The starting design is a helical minibinder that rests mainly on its second helix against the target, a DUF6883 domain-containing protein from Cyanophyceae.

Target sequence: MCGESRKHGSEWESGVVKPPSTPNNGNQAEISLQKLVGYCLNQEHSSGKHKARVFASVLGITTNNAEVLRELIQKAAIEGEVIQQDITDFGQQFKVDWTVPNTAGIELRTIWEITLTNSNPRLISAFLKL

Starting design: MSIFEQLIEFFSDIRDAYKKGEGDLDDFEMDFIDAYNMVDDYEKDDNEIIRKAARQLKEIKGSKASRKEKKEKFFDMIDDFLDRA

Predicted starting complex, target first:
């Protein structure tokens, strides 16, 4: 009964405590390296540089190893907990919390959109919750 | 670094960019999305400045105001936050 659909979707039935929802189509998540390098990790960005400094100081992630962040965000898209969803005229925006492995419980928050024309989650933004 | 300290840095950067005439409506929307999603967990925080910011961002998000009006309200909220901090 449980288990077979975990590879392809969310688990919505189980025992004592129901797990929170995970993103639909998370394994198909679209994560722009340009957005990571140009915004999330860009220590020269006029308004985004504060989050870039946190990624650098806390996880050692900069534009030089942006693929490390991309891999973390991909895992968040598959395994993370959907916290809040907003339905808009153009589709859906939602946020996901995911605990970064091998840290003292540091959470990565990612913000996603799904549009009427693209059912794959597309990354809007990412930052660490300290 | 506390959420309060992070917000001070973030909002200061946004205000500095705005005062220089930098950024367009797309930049505002990205900054707004980040601000909203950073503070919406803190509507009941012990710090009243953070509580007010969380409520104001929620109100702006849900309003029927134009994008330009939402931008103006967002910057007004930022000024108030930083003046009180």
């Amino acid at each position: 009964m449980c288990g077979e659909s975990r590879k392809h979707g969310s688990e919505w039935e189980s025992g004592v405590v129901k797990p929170p929802s995970t993103p639909n189509n998370g394994n198909q998540a679209e994560i722009s390296l340009q957005k990571l390098v140009g915004y999330c990790l860009n220590q020269e960005h006029s308004s985004g540089k504060h989050k870039a400094r946190v990624f650098a100081s806390v996880l050692g992630i900069t534009t030089n190893n942006a693929e490390v962040l991309r891999e973390l965000i991909q895992k968040a898209a598959i395994e993370g907990e959907v916290i809040q969803q907003d339905i808009t005229d153009f589709g859906q925006q939602f946020k996901v919390d995911w605990t970064v492995p091998n840290t003292a419980g540091i959470e990565l928050r990612t913000i996603w959109e799904i549009t009427l024309t693209n059912s794959n989650p597309r990354l809007i933004s990412a930052f660490l919750k300290l | 670094m506390s959420i309060f300290e992070q917000l001070i840095e973030f909002f200061s950067d946004i205000r500095d960019a705005y005062k220089k005439g930098e950024g367009d409506l797309d930049d505002f929307e990205m900054d707004f999305i980040d601000a909203y999603n950073m503070v919406d967990d803190y509507e009941k925080d012990d710090n009243e400045i953070i509580r007010k910011a969380a409520r104001q961002l929620k109100e702006i998000k849900g309003s029927k105001a134009s994008r330009k009006e939402k931008k103006e309200k967002f910057f007004d909220m930022i000024d108030d936050f930083l003046d009180r901090a």

On that helix, Met30 and Ile33 lie against the target's Tyr39, Ile111 and Ile124, while Asp34, Asp40 and Asp41 pair with its Lys51, Lys95, Arg109 and Lys129. The first helix reaches target Lys49, His50 and Arg53, and the third reaches target Asp86. All structures and outcomes here come from computation, not experiment. Mutations are in the binder, and each variant is compared with the baseline, the best design so far.

Problem: What does Phe10Tyr/Asp31Pro, in the first and second helices, do to the starting design?

Solution: It comes out behind in the prediction. Tyr10 keeps the contact with target His50, but Pro31 merely touches target Ser47, where aspartate made a hydrogen bond. Proline can also strain a helix, though either mutation could be responsible.

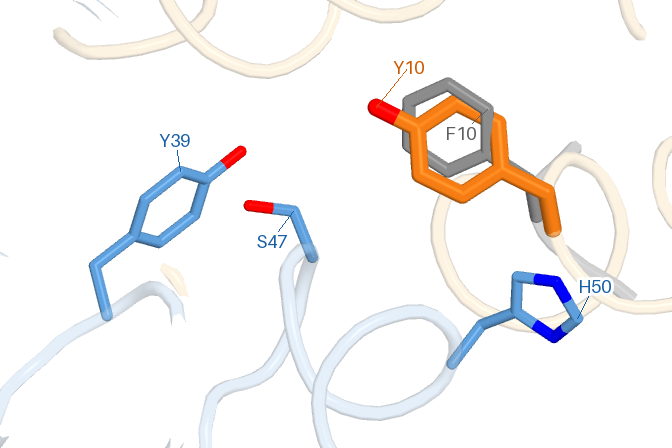
Phe10Tyr near target Tyr39, Ser47 and His50, with the old side chain gray, the new one orange and target residues blue. In every panel, a dashed line is a polar contact in that particular model; only those that persist from model to model count as bonds in the text.

Problem: How does Asn37Asp, in the second helix, fare?

Solution: It is predicted to be neutral. Hydrogen bonds to target Lys95 and Arg109 become salt bridges, while the first helix loses its link to target Arg53. Gains and losses may cancel, and the baseline stays.

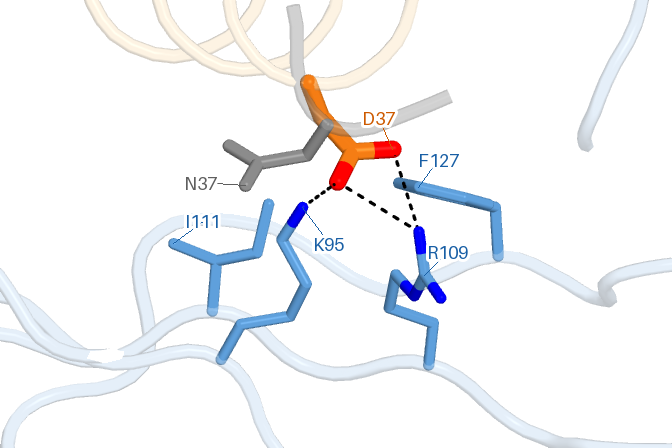
Asn37Asp with target Lys95, Arg109, Ile111 and Phe127.

Problem: What follows from lengthening a first-helix acid with Asp16Glu?

Solution: The prediction hardly moves. Neither side chain holds a lasting contact with the target, and the mutation is dropped.

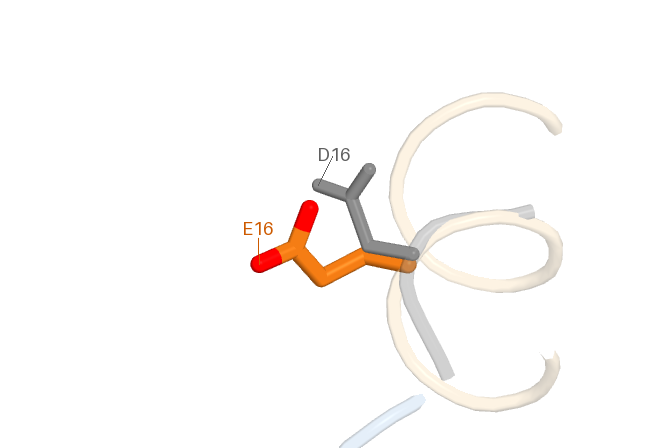
Asp16Glu, with no target residue close enough to draw.

Problem: What happens with Ala17Leu/Asn37Asp, in the first and second helices?

Solution: The pair is predicted to be beneficial and becomes the baseline. Leucine settles against target Ser46, which alanine only grazed, and binder Asp13 gains a backbone hydrogen bond there. Asp37 pairs with target Lys95, Arg109 and Lys129. Since Asn37Asp alone was neutral, the gain probably comes from leucine's longer reach or from the combination.

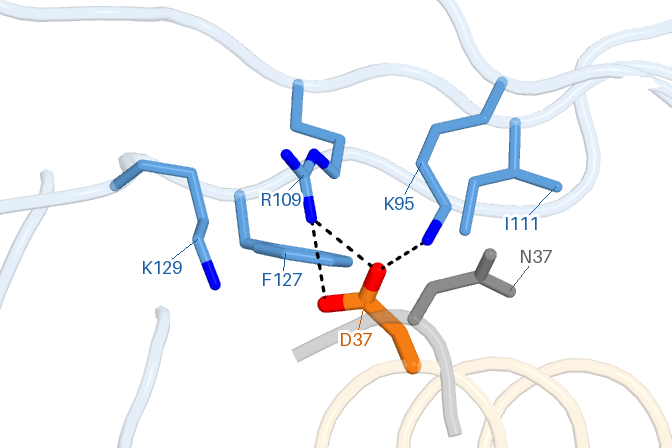
Asn37Asp with target Lys95, Arg109, Ile111, Phe127 and Lys129.

Problem: How does Phe10Tyr fare alone on this baseline?

Solution: It is predicted to be severely damaging. Phe10 now rests against target Ser47, but with tyrosine the complex cannot be placed reliably. The added hydroxyl may lack room or a polar partner, although no contacts are available to confirm this.

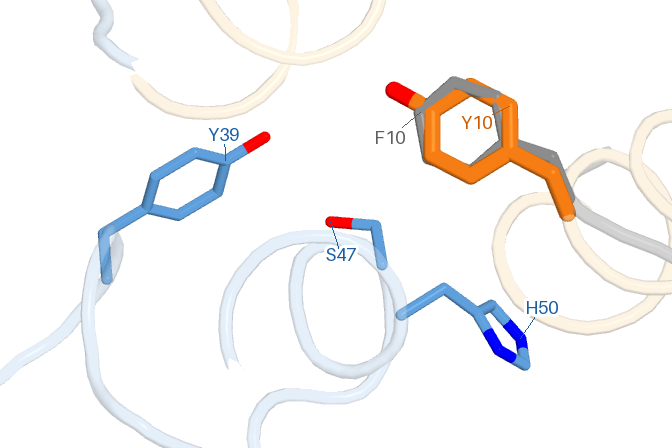
Phe10Tyr near target Tyr39, Ser47 and His50.

Problem: What does Tyr36Pro/Asp40Glu do to the second helix?

Solution: It falls far behind in the prediction, leaving no trustworthy binding arrangement. Tyr36 only brushed target Gln84 and Asp86, while Asp40 bonded to target Gln84 and Lys95. Proline disrupting the main binding helix is a plausible cause, but the mutations are not separated.

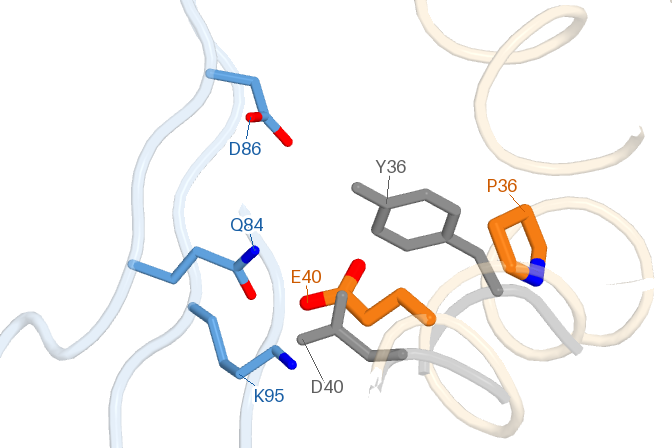
Tyr36Pro/Asp40Glu laid onto the earlier design's pose, with target Gln84, Asp86 and Lys95.

Problem: What is the effect of Gly62Phe in the third helix?

Solution: It is expected to help and is carried forward. Glycine made no lasting contact, whereas the ring lies against target Asp86 and Thr88. Covering this edge of a strand apparently outweighs the loss of Asp37's salt bridge to target Lys129.

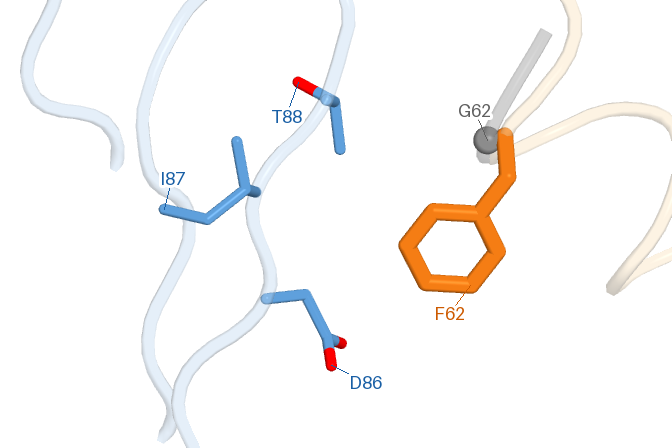
Gly62Phe with target Asp86, Ile87 and Thr88.

Problem: What comes of removing a second-helix charge with Asp40Gln?

Solution: This variant comes out ahead in the prediction and becomes the baseline. A salt bridge to target Lys95 gives way to hydrogen bonds with both Lys95 and Gln84. With binder Asp37 already pairing with that lysine, a longer, neutral amide may fit better than a second acid.

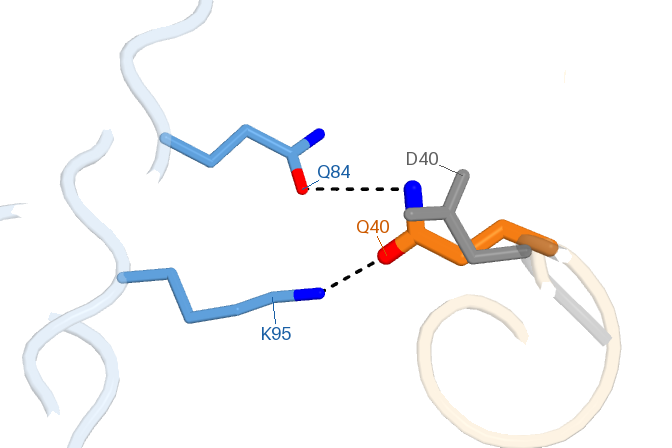
Asp40Gln with target Gln84 and Lys95.

Problem: How does Asp16Gln/Lys64Arg, in the first helix and a loop, compare?

Solution: It is predicted to be tolerated, without gain, and is set aside. Position 16 still only skims target Ser46, and arginine leans on target Asp89 as lysine did.

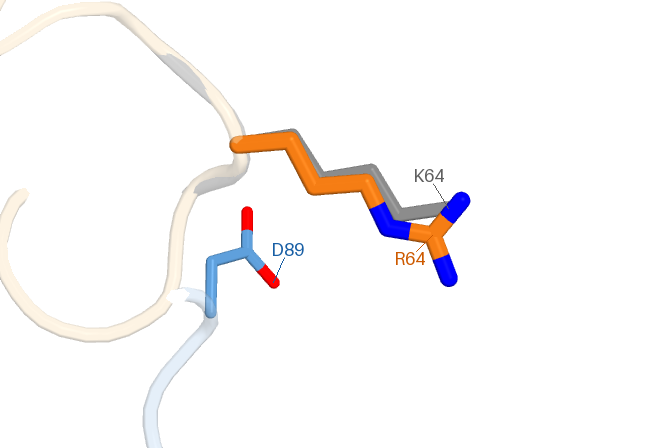
Lys64Arg with target Asp89.

Problem: What does the loop mutation Asp45Ser change?

Solution: Predicted binding stays about the same, as does the baseline. Neither residue engages the target consistently, so this charge seems dispensable.

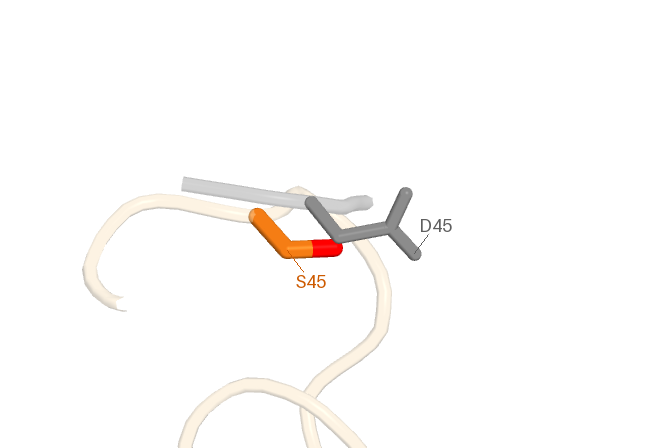
Asp45Ser, with no target residue close enough to draw.

Problem: What happens with Met1Gln/Ile33Ala, at the chain's start and in the second helix?

Solution: The pair is predicted to be advantageous and is kept. Position 1 stays clear of the target. Ile33 touched target Ile111 and Ile124, whereas alanine touches only Ile111, so added contact does not explain the gain. A smaller residue may let the helix sit more comfortably, but neither mutation is tested alone.

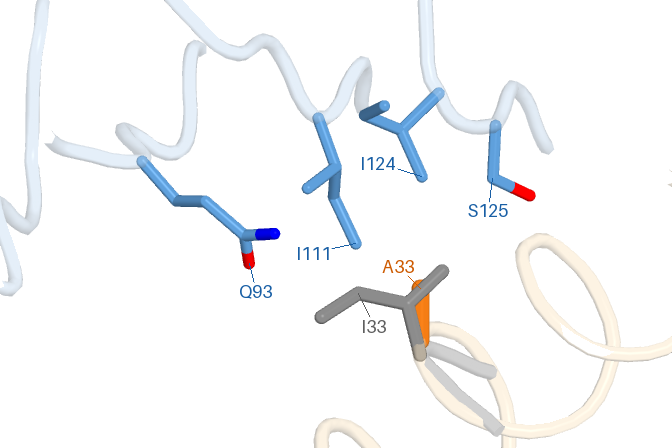
Ile33Ala with target Gln93, Ile111, Ile124 and Ser125.

Problem: How does the third-helix charge reversal Lys52Asp turn out?

Solution: It is neutral in the prediction and is not adopted. The position has no persistent target partner with either charge.

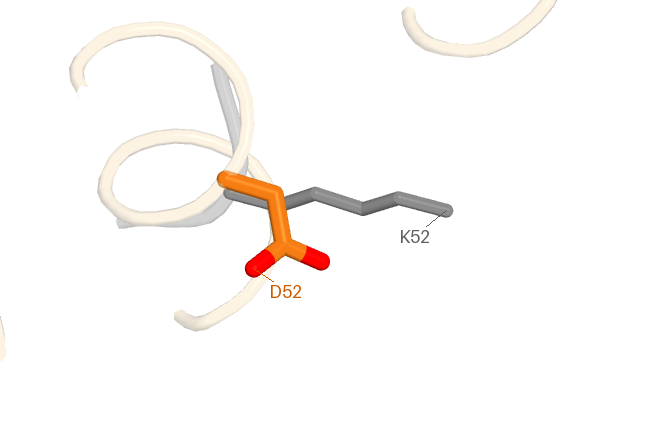
Lys52Asp, with no target residue close enough to draw.

Problem: What does Glu29Ser/Gln40Tyr do along the second helix?

Solution: It is expected to hurt, so the baseline stands. Serine gives up glutamate's salt bridges to target Lys35 and Arg122 and scarcely reaches Ile124. Tyrosine rests on target Gln84 without glutamine's hydrogen bonds, and binder Met30 loses contact with target Lys35 and Ser125. Both mutations remove polar partnerships, and either could account for the decline.

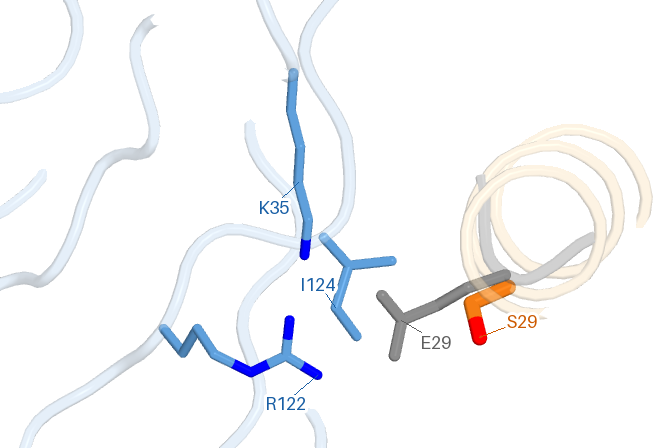
Glu29Ser with target Lys35, Arg122 and Ile124.

Problem: How does Asp31Thr/Arg67Ile, in the second and fourth helices, fare?

Solution: It is predicted to be strongly deleterious. Threonine still touches target Tyr39 but loses aspartate's hydrogen bonds to Tyr39 and Ser47. Isoleucine abandons arginine's contact with target Phe90, and binder Asp13, Met30 and Asp34 also lose contacts. Both variants replacing Asp31 fall behind, suggesting that its hydrogen bonds matter, though each carries another mutation.

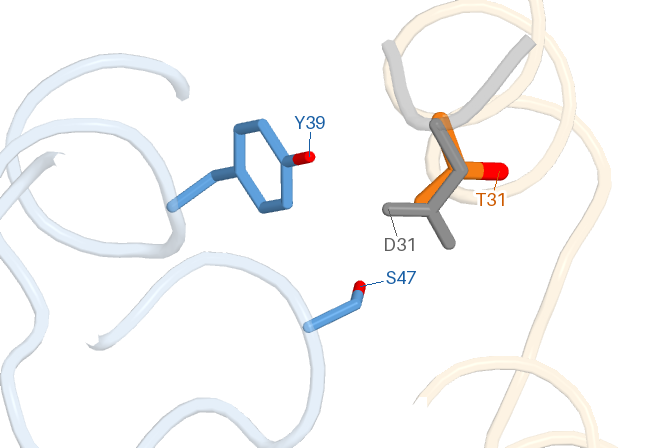
Asp31Thr with target Tyr39 and Ser47.

Problem: What results from Phe10Met/Arg67Lys, in the first and fourth helices?

Solution: The prediction is roughly level, and the pair is left out. Methionine loses the ring's contact with target Ser47, while lysine leaves target Phe90 and sits near the like-charged Arg122. Neither lost contact seems essential, so tyrosine's trouble at position 10 probably lies in what it adds.

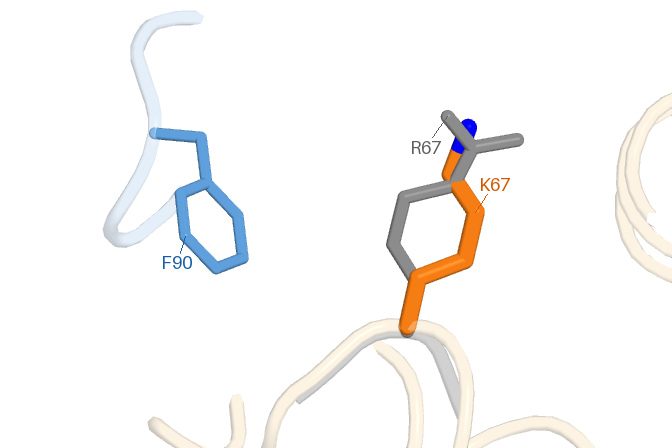
Arg67Lys with target Phe90.

Problem: What does Lys70Gln do in the fourth helix?

Solution: It is predicted to make little difference and is not kept. Glutamine lies against target Phe90, which lysine only grazed, but this peripheral contact appears to add little.

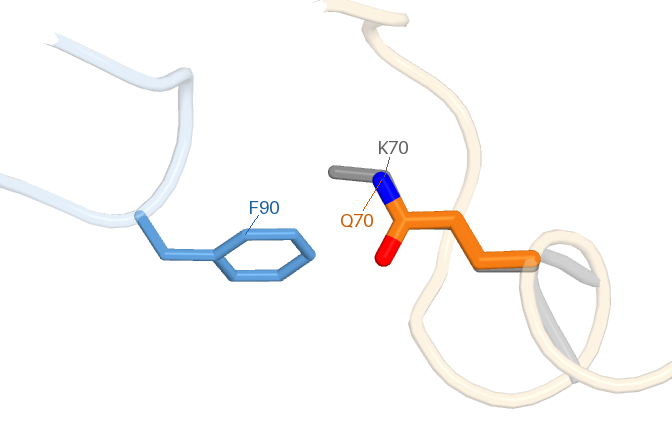
Lys70Gln with target Phe90.

The best design overall carries Met1Gln/Ala17Leu/Ile33Ala/Asn37Asp/Asp40Gln/Gly62Phe. It comes out far ahead of the start in the prediction, with a confidently modelled interface.

Final design: QSIFEQLIEFFSDIRDLYKKGEGDLDDFEMDFADAYDMVQDYEKDDNEIIRKAARQLKEIKFSKASRKEKKEKFFDMIDDFLDRA

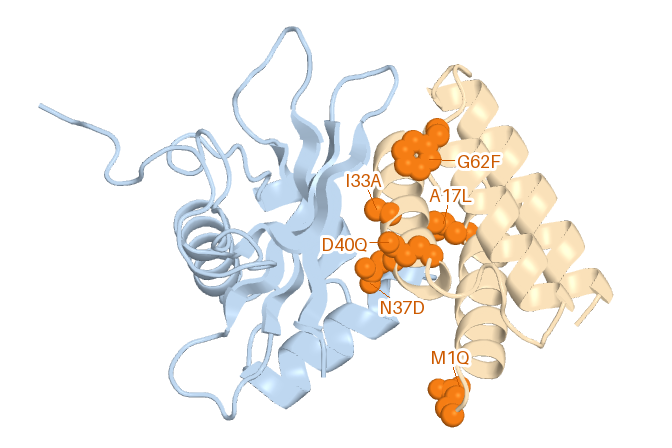
The final complex, with the target pale blue, the binder pale orange and side chains that differ from the start as orange spheres.

Against this target, the predictions favor a second helix whose acids meet basic and polar partners: Glu29 at target Lys35 and Arg122, Asp31 at Tyr39 and Ser47, Asp34 at Lys51 and Ser125, and Asp37 at Lys95 and Arg109, although asparagine did about as well at 37 when compared directly. Between them, Met30 covers target Tyr39, and a small residue at 33 suffices against target Ile111. Position 40 does best with a neutral amide bridging target Gln84 and Lys95.

On the flanks, the predictions favor larger hydrophobic residues, with leucine at 17 against target His45 and Ser46, and phenylalanine at 62 across target Asp86, Ile87 and Thr88. Binder Asp13 and Lys61 add salt bridges to target Lys49 and Asp86. The predictions argue against tyrosine at 10 and, on the evidence of paired mutations, against proline in the second helix or stripping the polar contacts at 29, 31 and 40. The changes tried at 16, 45, 52, 64 and 70 offer little predicted gain.